# A minibinder against the helical face of toxin YoeB

The site on toxin YoeB from Bacteroidota poses a problem of mixed chemistry. Aliphatic and aromatic side chains lie among threonines and charged residues, along a helical surface and the strand beside it. A binder has to cover the nonpolar parts while leaving the polar groups either a partner or access to water.

Target sequence: MAKTIRWTTRSILDRTDIYKYWLNRNRSNAYSEKLEELFEKSAELISNYPHIGLQTNYRNVFSKVVKDYKIFYRVSSIEIQILRVWDTRQRPESMKLSR

Starting binder sequence: NLFEEVDKIIESIYSRIKSKKTKKEKKEAKKELKKEVKEKAVEGLPLSPEAKERMKKILISFINTAVGDDEKVRELFFKLAKQALREIVKEDLQ

A model of the two together, with the target as the first chain:
Amino acid sequence: MAKTIRWTTRSILDRTDIYKYWLNRNRSNAYSEKLEELFEKSAELISNYPHIGLQTNYRNVFSKVVKDYKIFYRVSSIEIQILRVWDTRQRPESMKLSR
Amino acid sequence: NLFEEVDKIIESIYSRIKSKKTKKEKKEAKKELKKEVKEKAVEGLPLSPEAKERMKKILISFINTAVGDDEKVRELFFKLAKQALREIVKEDLQ
């Protein structure tokens, strides 16, 4: 059964930051819209296959690559929390995960 | 309920920005709305001080972006900001 996806406040802000970045860089929303569609489709896939991502060092937290980003998510008995949408070119040490 | 009250706050902000016709009017509305957010819009809500501060930041960020010219961008940021505000409520309620 597909688990409910819940986007944390931080991951929602990550999506807005990414959207703004590409909109400003490209002076067009085309790539930003593509990324948004891919993030939503990835969340749907994770909902159906929670362990499709790679295990991280954090308990019950997985990551899945989407273009230049990683979606970090936590699997629990009742839901999947999308914790971050992280730029893969940034240092992992600067990333903070919601608890 | 509290989720509905939070929805109404951001819906009212969005509506007030959309009702303005000129850039000048939108800039004036932006100033007024940011003041209302800082001083009163969320203060009466039964939420922790930390949750209220997080909501203020999201609402101010939304106001800053909602003045832009692109309707699709404004609609997306409205949707995302509303989701973020609702998540703050959930997190504060435990």

The 94-residue minibinder meets the target mainly through helix 4. Binder residues V73, L76 and F77 gather around target Y19; L80, Q83 and A84 lie against target I12; and E87 and I88 reach the target stretch from R6 to T9.

None of these binders has been made or assayed, so all structures and binding effects are computed predictions. Each design is compared with the parent sequence, meaning the best one up to that point.

## The middle of helix 4 and its flanks

Q83M versus the parent sequence: predicted binding is far better. Glutamine at this helix 4 position touches target I12, whereas methionine lies against both I12 and W7. A flexible, nonpolar thioether probably suits these hydrophobic neighbours better than an amide does. Elsewhere, binder K72 meets target E33, binder E91 hydrogen-bonds to target T9, and binder K90 approaches the similarly charged target R6. Q83M is carried forward.

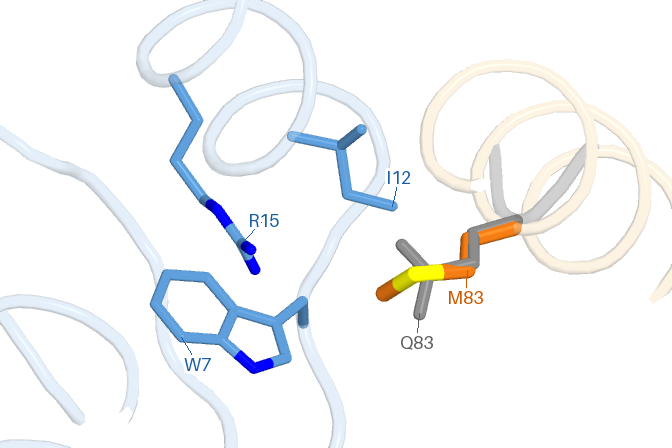
Q83M beside target W7, I12 and R15, with the old side chain gray, the new one orange and target residues blue. Here and below, any dashes link polar atoms that lie close in one sampled model; the text counts only contacts that most of the models share.

Introduce E50I/R54V/A84S and what you get is a steep decline in predicted binding. In the parent, E50 and R54 on helix 3 make little or no target contact, while A84 rests on target I12. The variant cannot be placed reliably on the target. A hydroxyl beside I12 may be unfavourable, but its effect cannot be separated from the helix 3 substitutions.

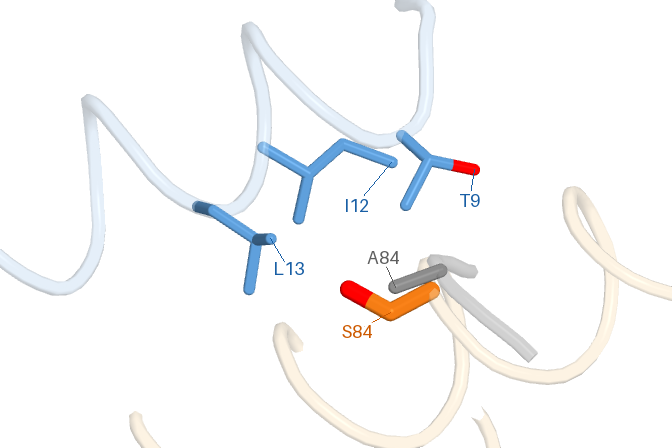
A84S with target T9, I12 and L13.

For L76K/F77L/L80S, the computed result is a large loss in binding relative to the parent. These helix 4 positions form a hydrophobic strip: L76 covers target Y19 and E36, F77 spans target T16, Y19 and K20, and L80 covers target I12 and T16. No dependable complex emerges for the variant, plausibly because a charge, a smaller side chain and a hydroxyl together break up that strip.

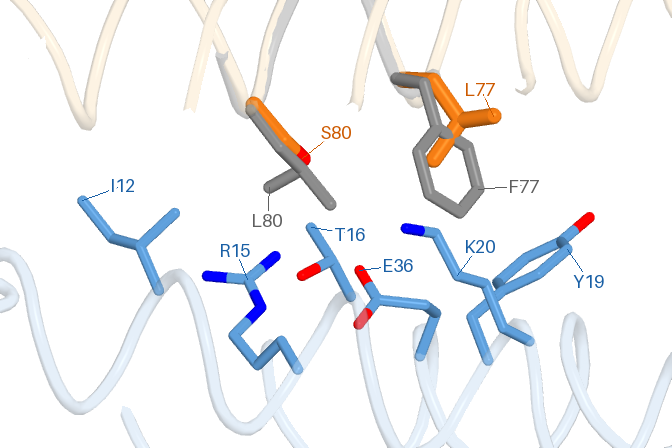
L80S and F77L laid onto the parent's pose, near target I12, T16, Y19 and K20.

In the M83Y/E87M variant, modelled recognition of the target is far poorer. The parent's M83 fits against target W7 and I12, and its E87 forms a salt bridge with target R6 while touching T8 and T9. The variant's position is uncertain. Tyrosine is bulkier and stiffer than methionine, and methionine cannot replace a carboxylate, so either substitution could be responsible.

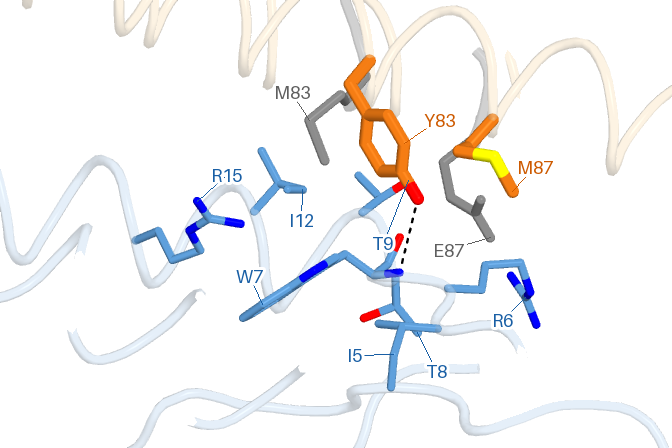
M83Y and E87M with target R6, W7, T8, T9 and I12.

L76Q/F77Y/L80S is predicted to make the binder bind much worse. The helix 4 strip leaves target I12, T16 and Y19, and the binder adopts a different pose. Y77 now hydrogen-bonds with target A2 and Y49, S80 hydrogen-bonds to target N48, and Q76 only grazes target E44 and N48. The more polar face seems to have lost its match to the original site, and new hydrogen bonds elsewhere do not compensate.

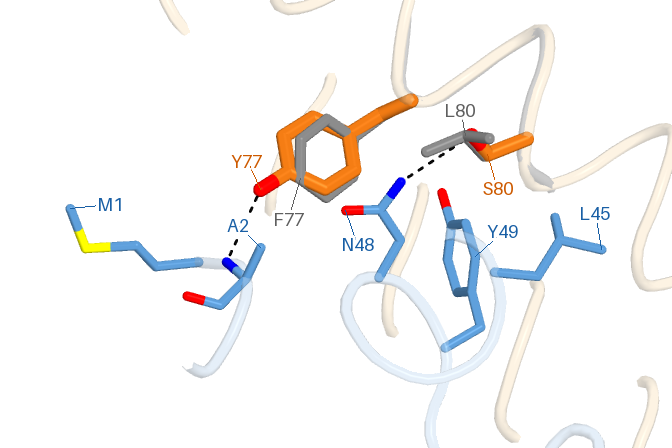
F77Y and L80S near target A2, N48 and Y49, with the parent binder laid onto the new pose.

## Helix 4 opposite the target strand and loop

Predicted binding with E87Q worsens sharply. Glutamine keeps nearly the shape of glutamate but lacks the charge that pairs with target R6, and the binder no longer has a well-defined placement. Because this substitution stands alone, it is good evidence that the charge at 87 matters, most likely through that salt bridge.

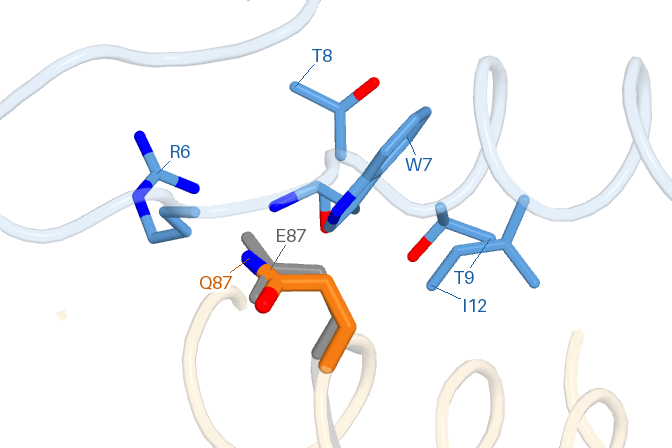
E87Q with target R6, W7, T8, T9 and I12.

E50K/E87Q, set against the parent, is computed to be far worse. Binder position 50 has no lasting target contact in the parent, and the charge facing target R6 is again removed. No trustworthy binding geometry results. E87Q alone is enough to produce such a loss, so this design says little about E50K.

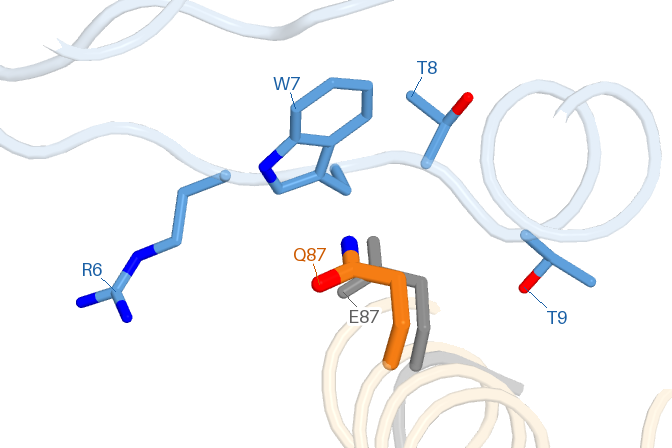
E87Q beside target R6, W7, T8 and T9.

Introducing D69E/A84Y/I88V brings a large decline in expected binding. In the parent, loop residue D69 has no steady partner on the target, A84 sits against target I12, and I88 against target T9. The variant does not settle convincingly. Crowding from a tyrosine ring in place of a methyl group is a reasonable guess, though the substitutions are not separated here.

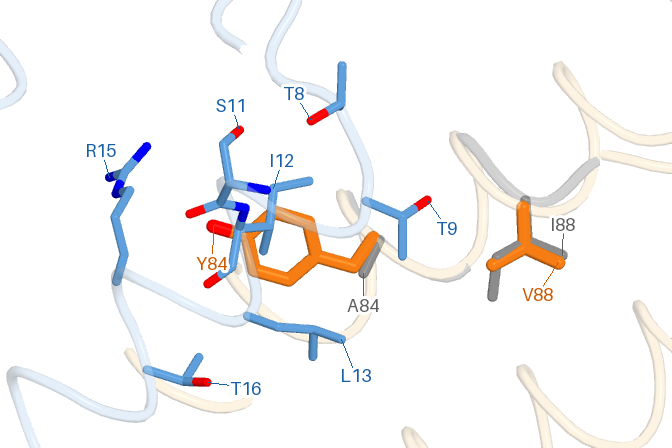
A84Y and I88V laid onto the parent's pose, near target T9, I12, L13 and T16.

## The start of helix 4 and positions along its face

When binding is modelled for V73I/F77V/Q94M, the result is a heavy loss relative to the parent. Binder V73 and F77 both lean on target Y19, while the terminal Q94 only brushes target R6. The variant gives no reliable contacts to inspect. Valine probably cannot span target T16, Y19 and K20 as phenylalanine does, and its branching is less favourable in a helix, but the other substitutions may contribute.

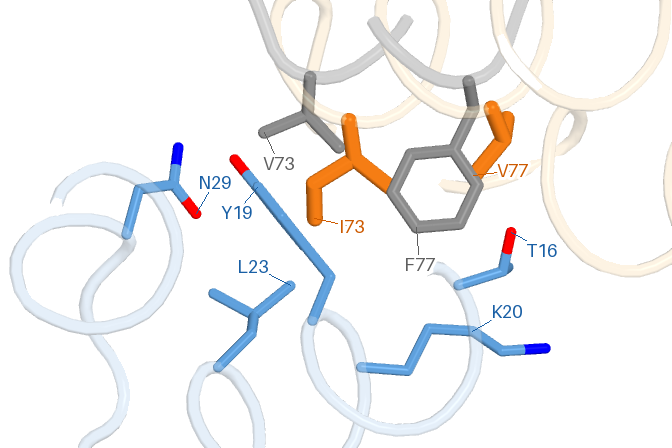
V73I and F77V with target T16, Y19, K20 and N29.

In the I17F/V73N/M83Q variant, predicted recognition is much poorer. Binder I17, on helix 1, makes no sustained target contact. The other substitutions put amides where V73 meets target Y19 and M83 meets target W7 and I12, and the complex becomes ill-defined. Undoing Q83M is presumably costly, though the starting binder does dock with glutamine there, so V73N or I17F may add to the damage.

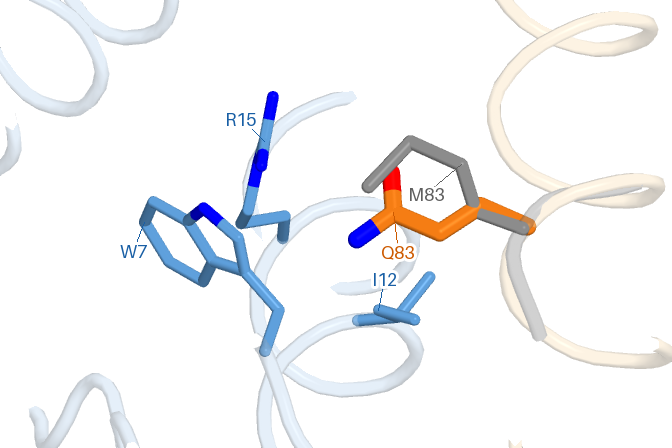
M83Q laid onto the parent's pose, beside target W7, I12 and R15.

D70T/L80I/E87R makes the binder a far weaker partner in the prediction. The parent's loop residue D70 skims target N29, L80 covers target I12 and T16, and E87 pairs with target R6. No credible docking is found for the variant. Arginine at 87 would turn attraction to R6 into repulsion, consistent with the E87Q result, while the effects of D70T and L80I remain unresolved.

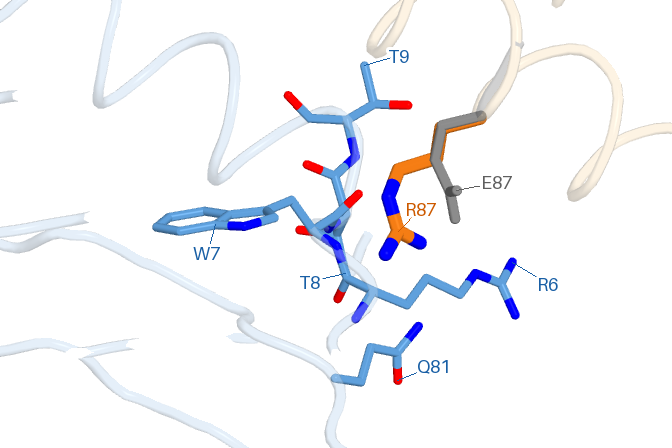
E87R laid onto the parent's pose, near target R6, W7, T8 and T9.

## The rim: helix 3 and the C-terminal end

Computed binding with S61D/K90R improves. On helix 3, the hydrogen bond from S61 to target K20 becomes a salt bridge from D61, adding charge attraction. On helix 4, R90 stays near the positive target R6, as lysine does, but also lies against it and forms a salt bridge with target E79. Binder E91 gains a hydrogen bond to the backbone of target T9. This design alone cannot divide the credit, and both substitutions are carried forward.

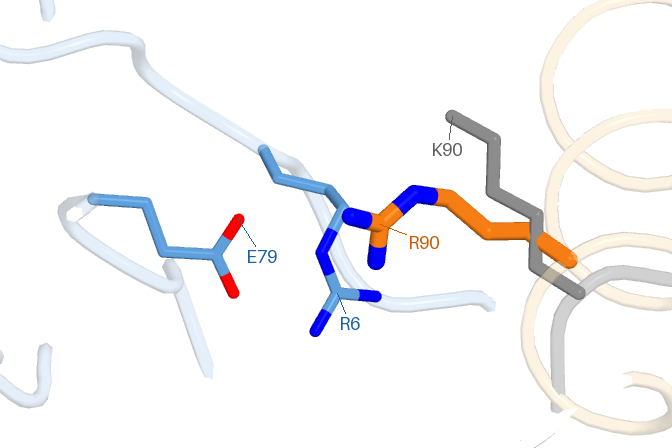
K90R with target R6 and E79.

R90W compared with the new parent: about equivalent in predicted binding. Tryptophan keeps contact with target R6 but gives up both the repulsion from it and the salt bridge to target E79, changes that may offset each other. Binder K79 also comes near the positive target R15. The parent keeps R90.

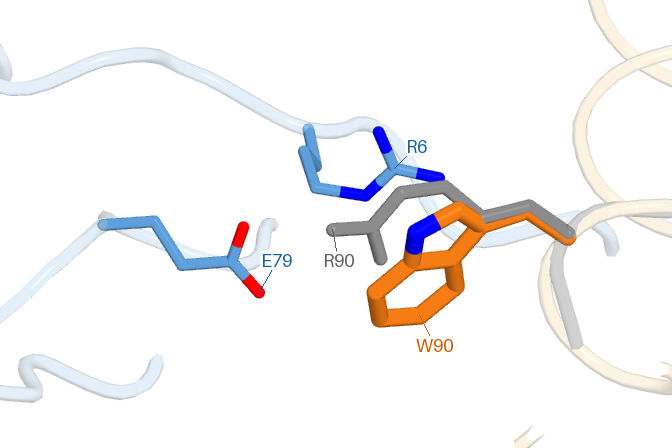
R90W with target R6 and E79.

Introduce R90K and there is no real shift in modelled binding. Lysine still lies against target R6 but lacks the bridge to target E79, which therefore appears to be worth little. Since this design retains D61 while restoring the original lysine, it points to S61D as the main source of the earlier gain. The parent is unchanged.

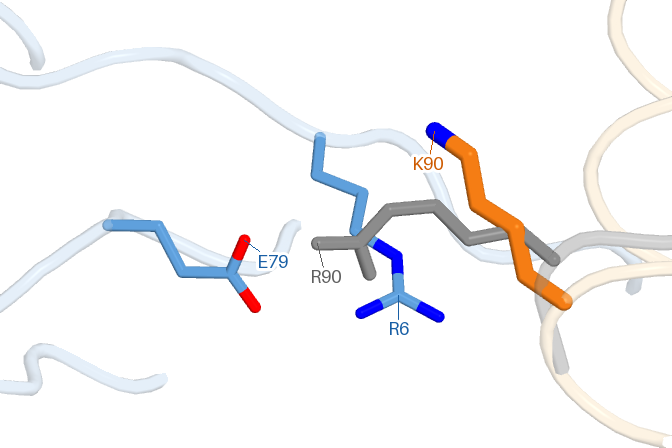
R90K with target R6 and E79.

For R54N/Q94W, the binding prediction is rough parity with the parent. Binder R54 has only a glancing contact with target T9, which asparagine loses, and position 94 has no persistent target contact with either side chain. Even a large hydrophobic residue apparently adds nothing without a surface to cover. Neither substitution is kept.

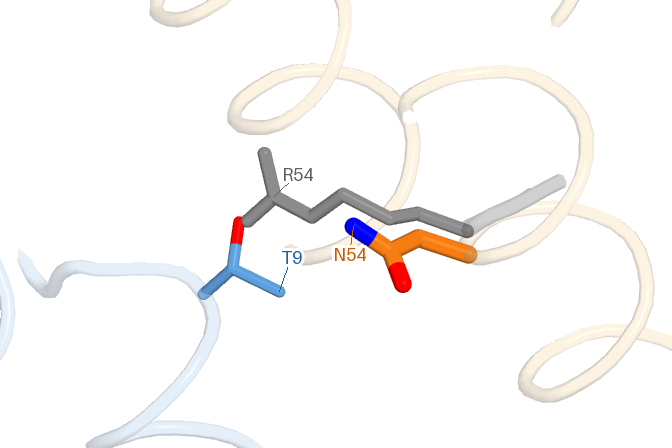
R54N with target T9.

## Around target T9, I12 and T16

In the L80A variant, expected recognition of the target is far poorer. Leucine in the middle of helix 4 reaches across target I12 and T16, and with alanine the binder finds no convincing position. Alanine is nonpolar and favours helices, so the likeliest cause is the loss of side-chain volume at the centre of the interface.

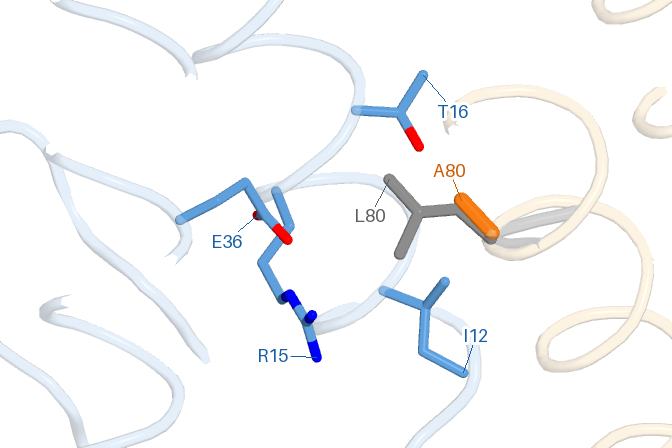
L80A laid onto the parent's pose, with target I12, R15, T16 and E36.

A84I/Q94I gives a binder predicted to bind much worse. I84 keeps the alanine's contact with target I12 and adds L13, while position 94 stays uninvolved. Binder K79 gains a salt bridge to target E40 but also nears target R15. Meanwhile, target T9 loses its contact with binder I88 and its hydrogen bonds from binder E91. The extra bulk at 84 may lever the end of helix 4 away, so that a local contact is gained at the expense of others.

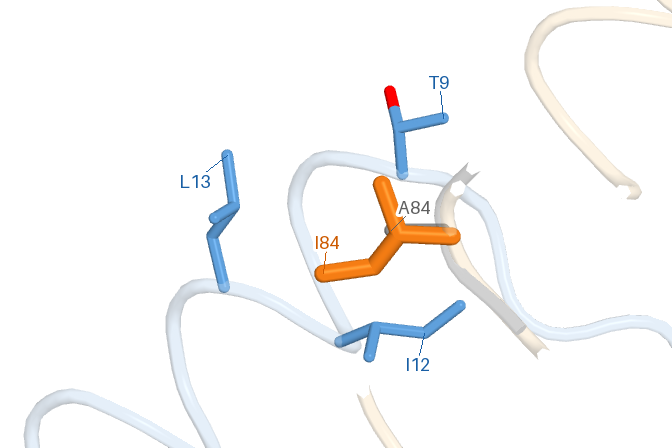
A84I with target T9, I12 and L13.

Predicted binding with E4D/R54E/I88V improves. V88 keeps the isoleucine's contact with target T9 and adds a hydrogen bond to it through its own backbone. E54 lightly touches target L13 as well as T9, and position 4 on helix 1 remains outside the interface. Contacts from binder T65 to target K20 and binder E87 to target T8 are lost. The smaller valine may let the helix approach T9 more closely, but no design isolates it, and the contacts only partly explain the gain. All three substitutions are carried forward.

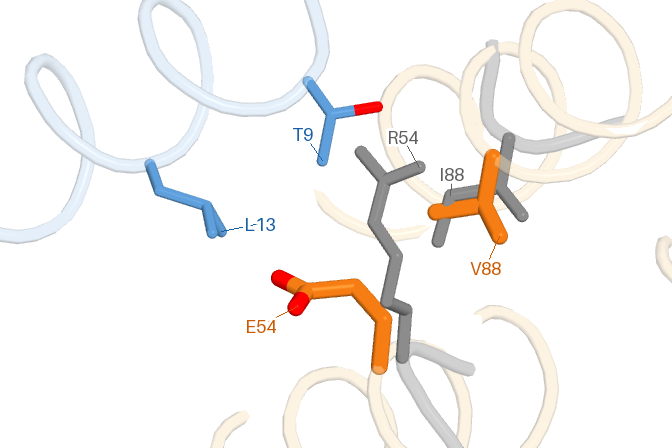
I88V and R54E with target T9 and L13.

D61W/L80E against this parent: far worse in computed binding. Tryptophan removes the charge paired with target K20, and glutamate puts a carboxylate where leucine covers target I12 and T16. The binder's placement becomes unreliable. Burying a charge is probably costly, though either substitution could contribute.

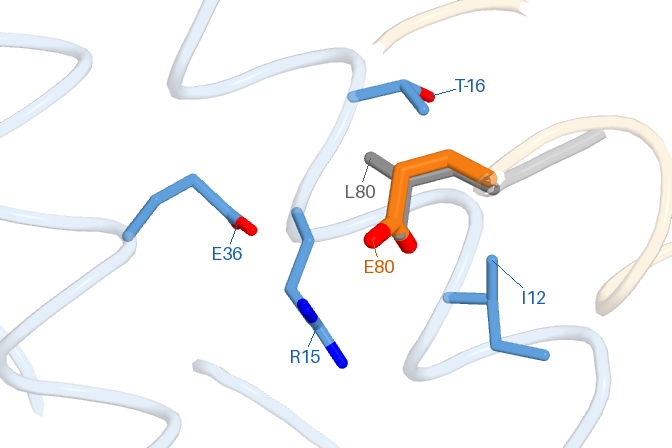
L80E laid onto the parent's pose, with target I12, R15, T16 and E36.

## The interface as a whole

The best design of the series carries E4D/R54E/S61D/Q83M/I88V/K90R and is predicted to bind far better than the starting binder, with a confidently modelled interface.

Final binder sequence: NLFDEVDKIIESIYSRIKSKKTKKEKKEAKKELKKEVKEKAVEGLPLSPEAKEEMKKILIDFINTAVGDDEKVRELFFKLAKMALREVVREDLQ

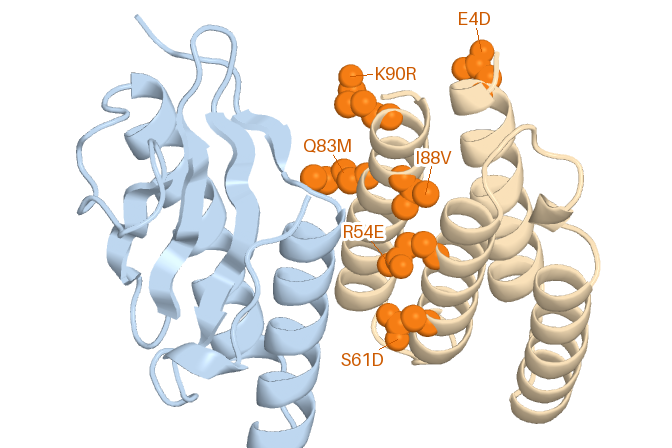
The final complex, with the target pale blue, the binder pale orange and side chains that differ from the start as orange spheres.

The predictions favor a helix with a continuous hydrophobic face. On the binder, this means methionine at 83 against target W7 and I12, leucine at 80 across target I12 and T16, and probably a small alanine at 84. Nonpolar V73, L76 and F77 extend that face around target Y19, although the evidence for these three and for A84 comes only from combined substitutions.

Around this core, the predictions favor acidic partners for the target's basic residues: E87 for target R6 and D61 for target K20. In the final model, binder V88 and E91 hold target T9 at one end, while binder D70 and K72 engage target N29 and E33 at the other. Binder position 90 accepts lysine, arginine or tryptophan, and positions 54 and 94 also show some freedom. The changes to avoid are neutralizing or reversing the charge at 87, shrinking L80, adding bulk at 84, and putting polar or charged side chains into the hydrophobic face.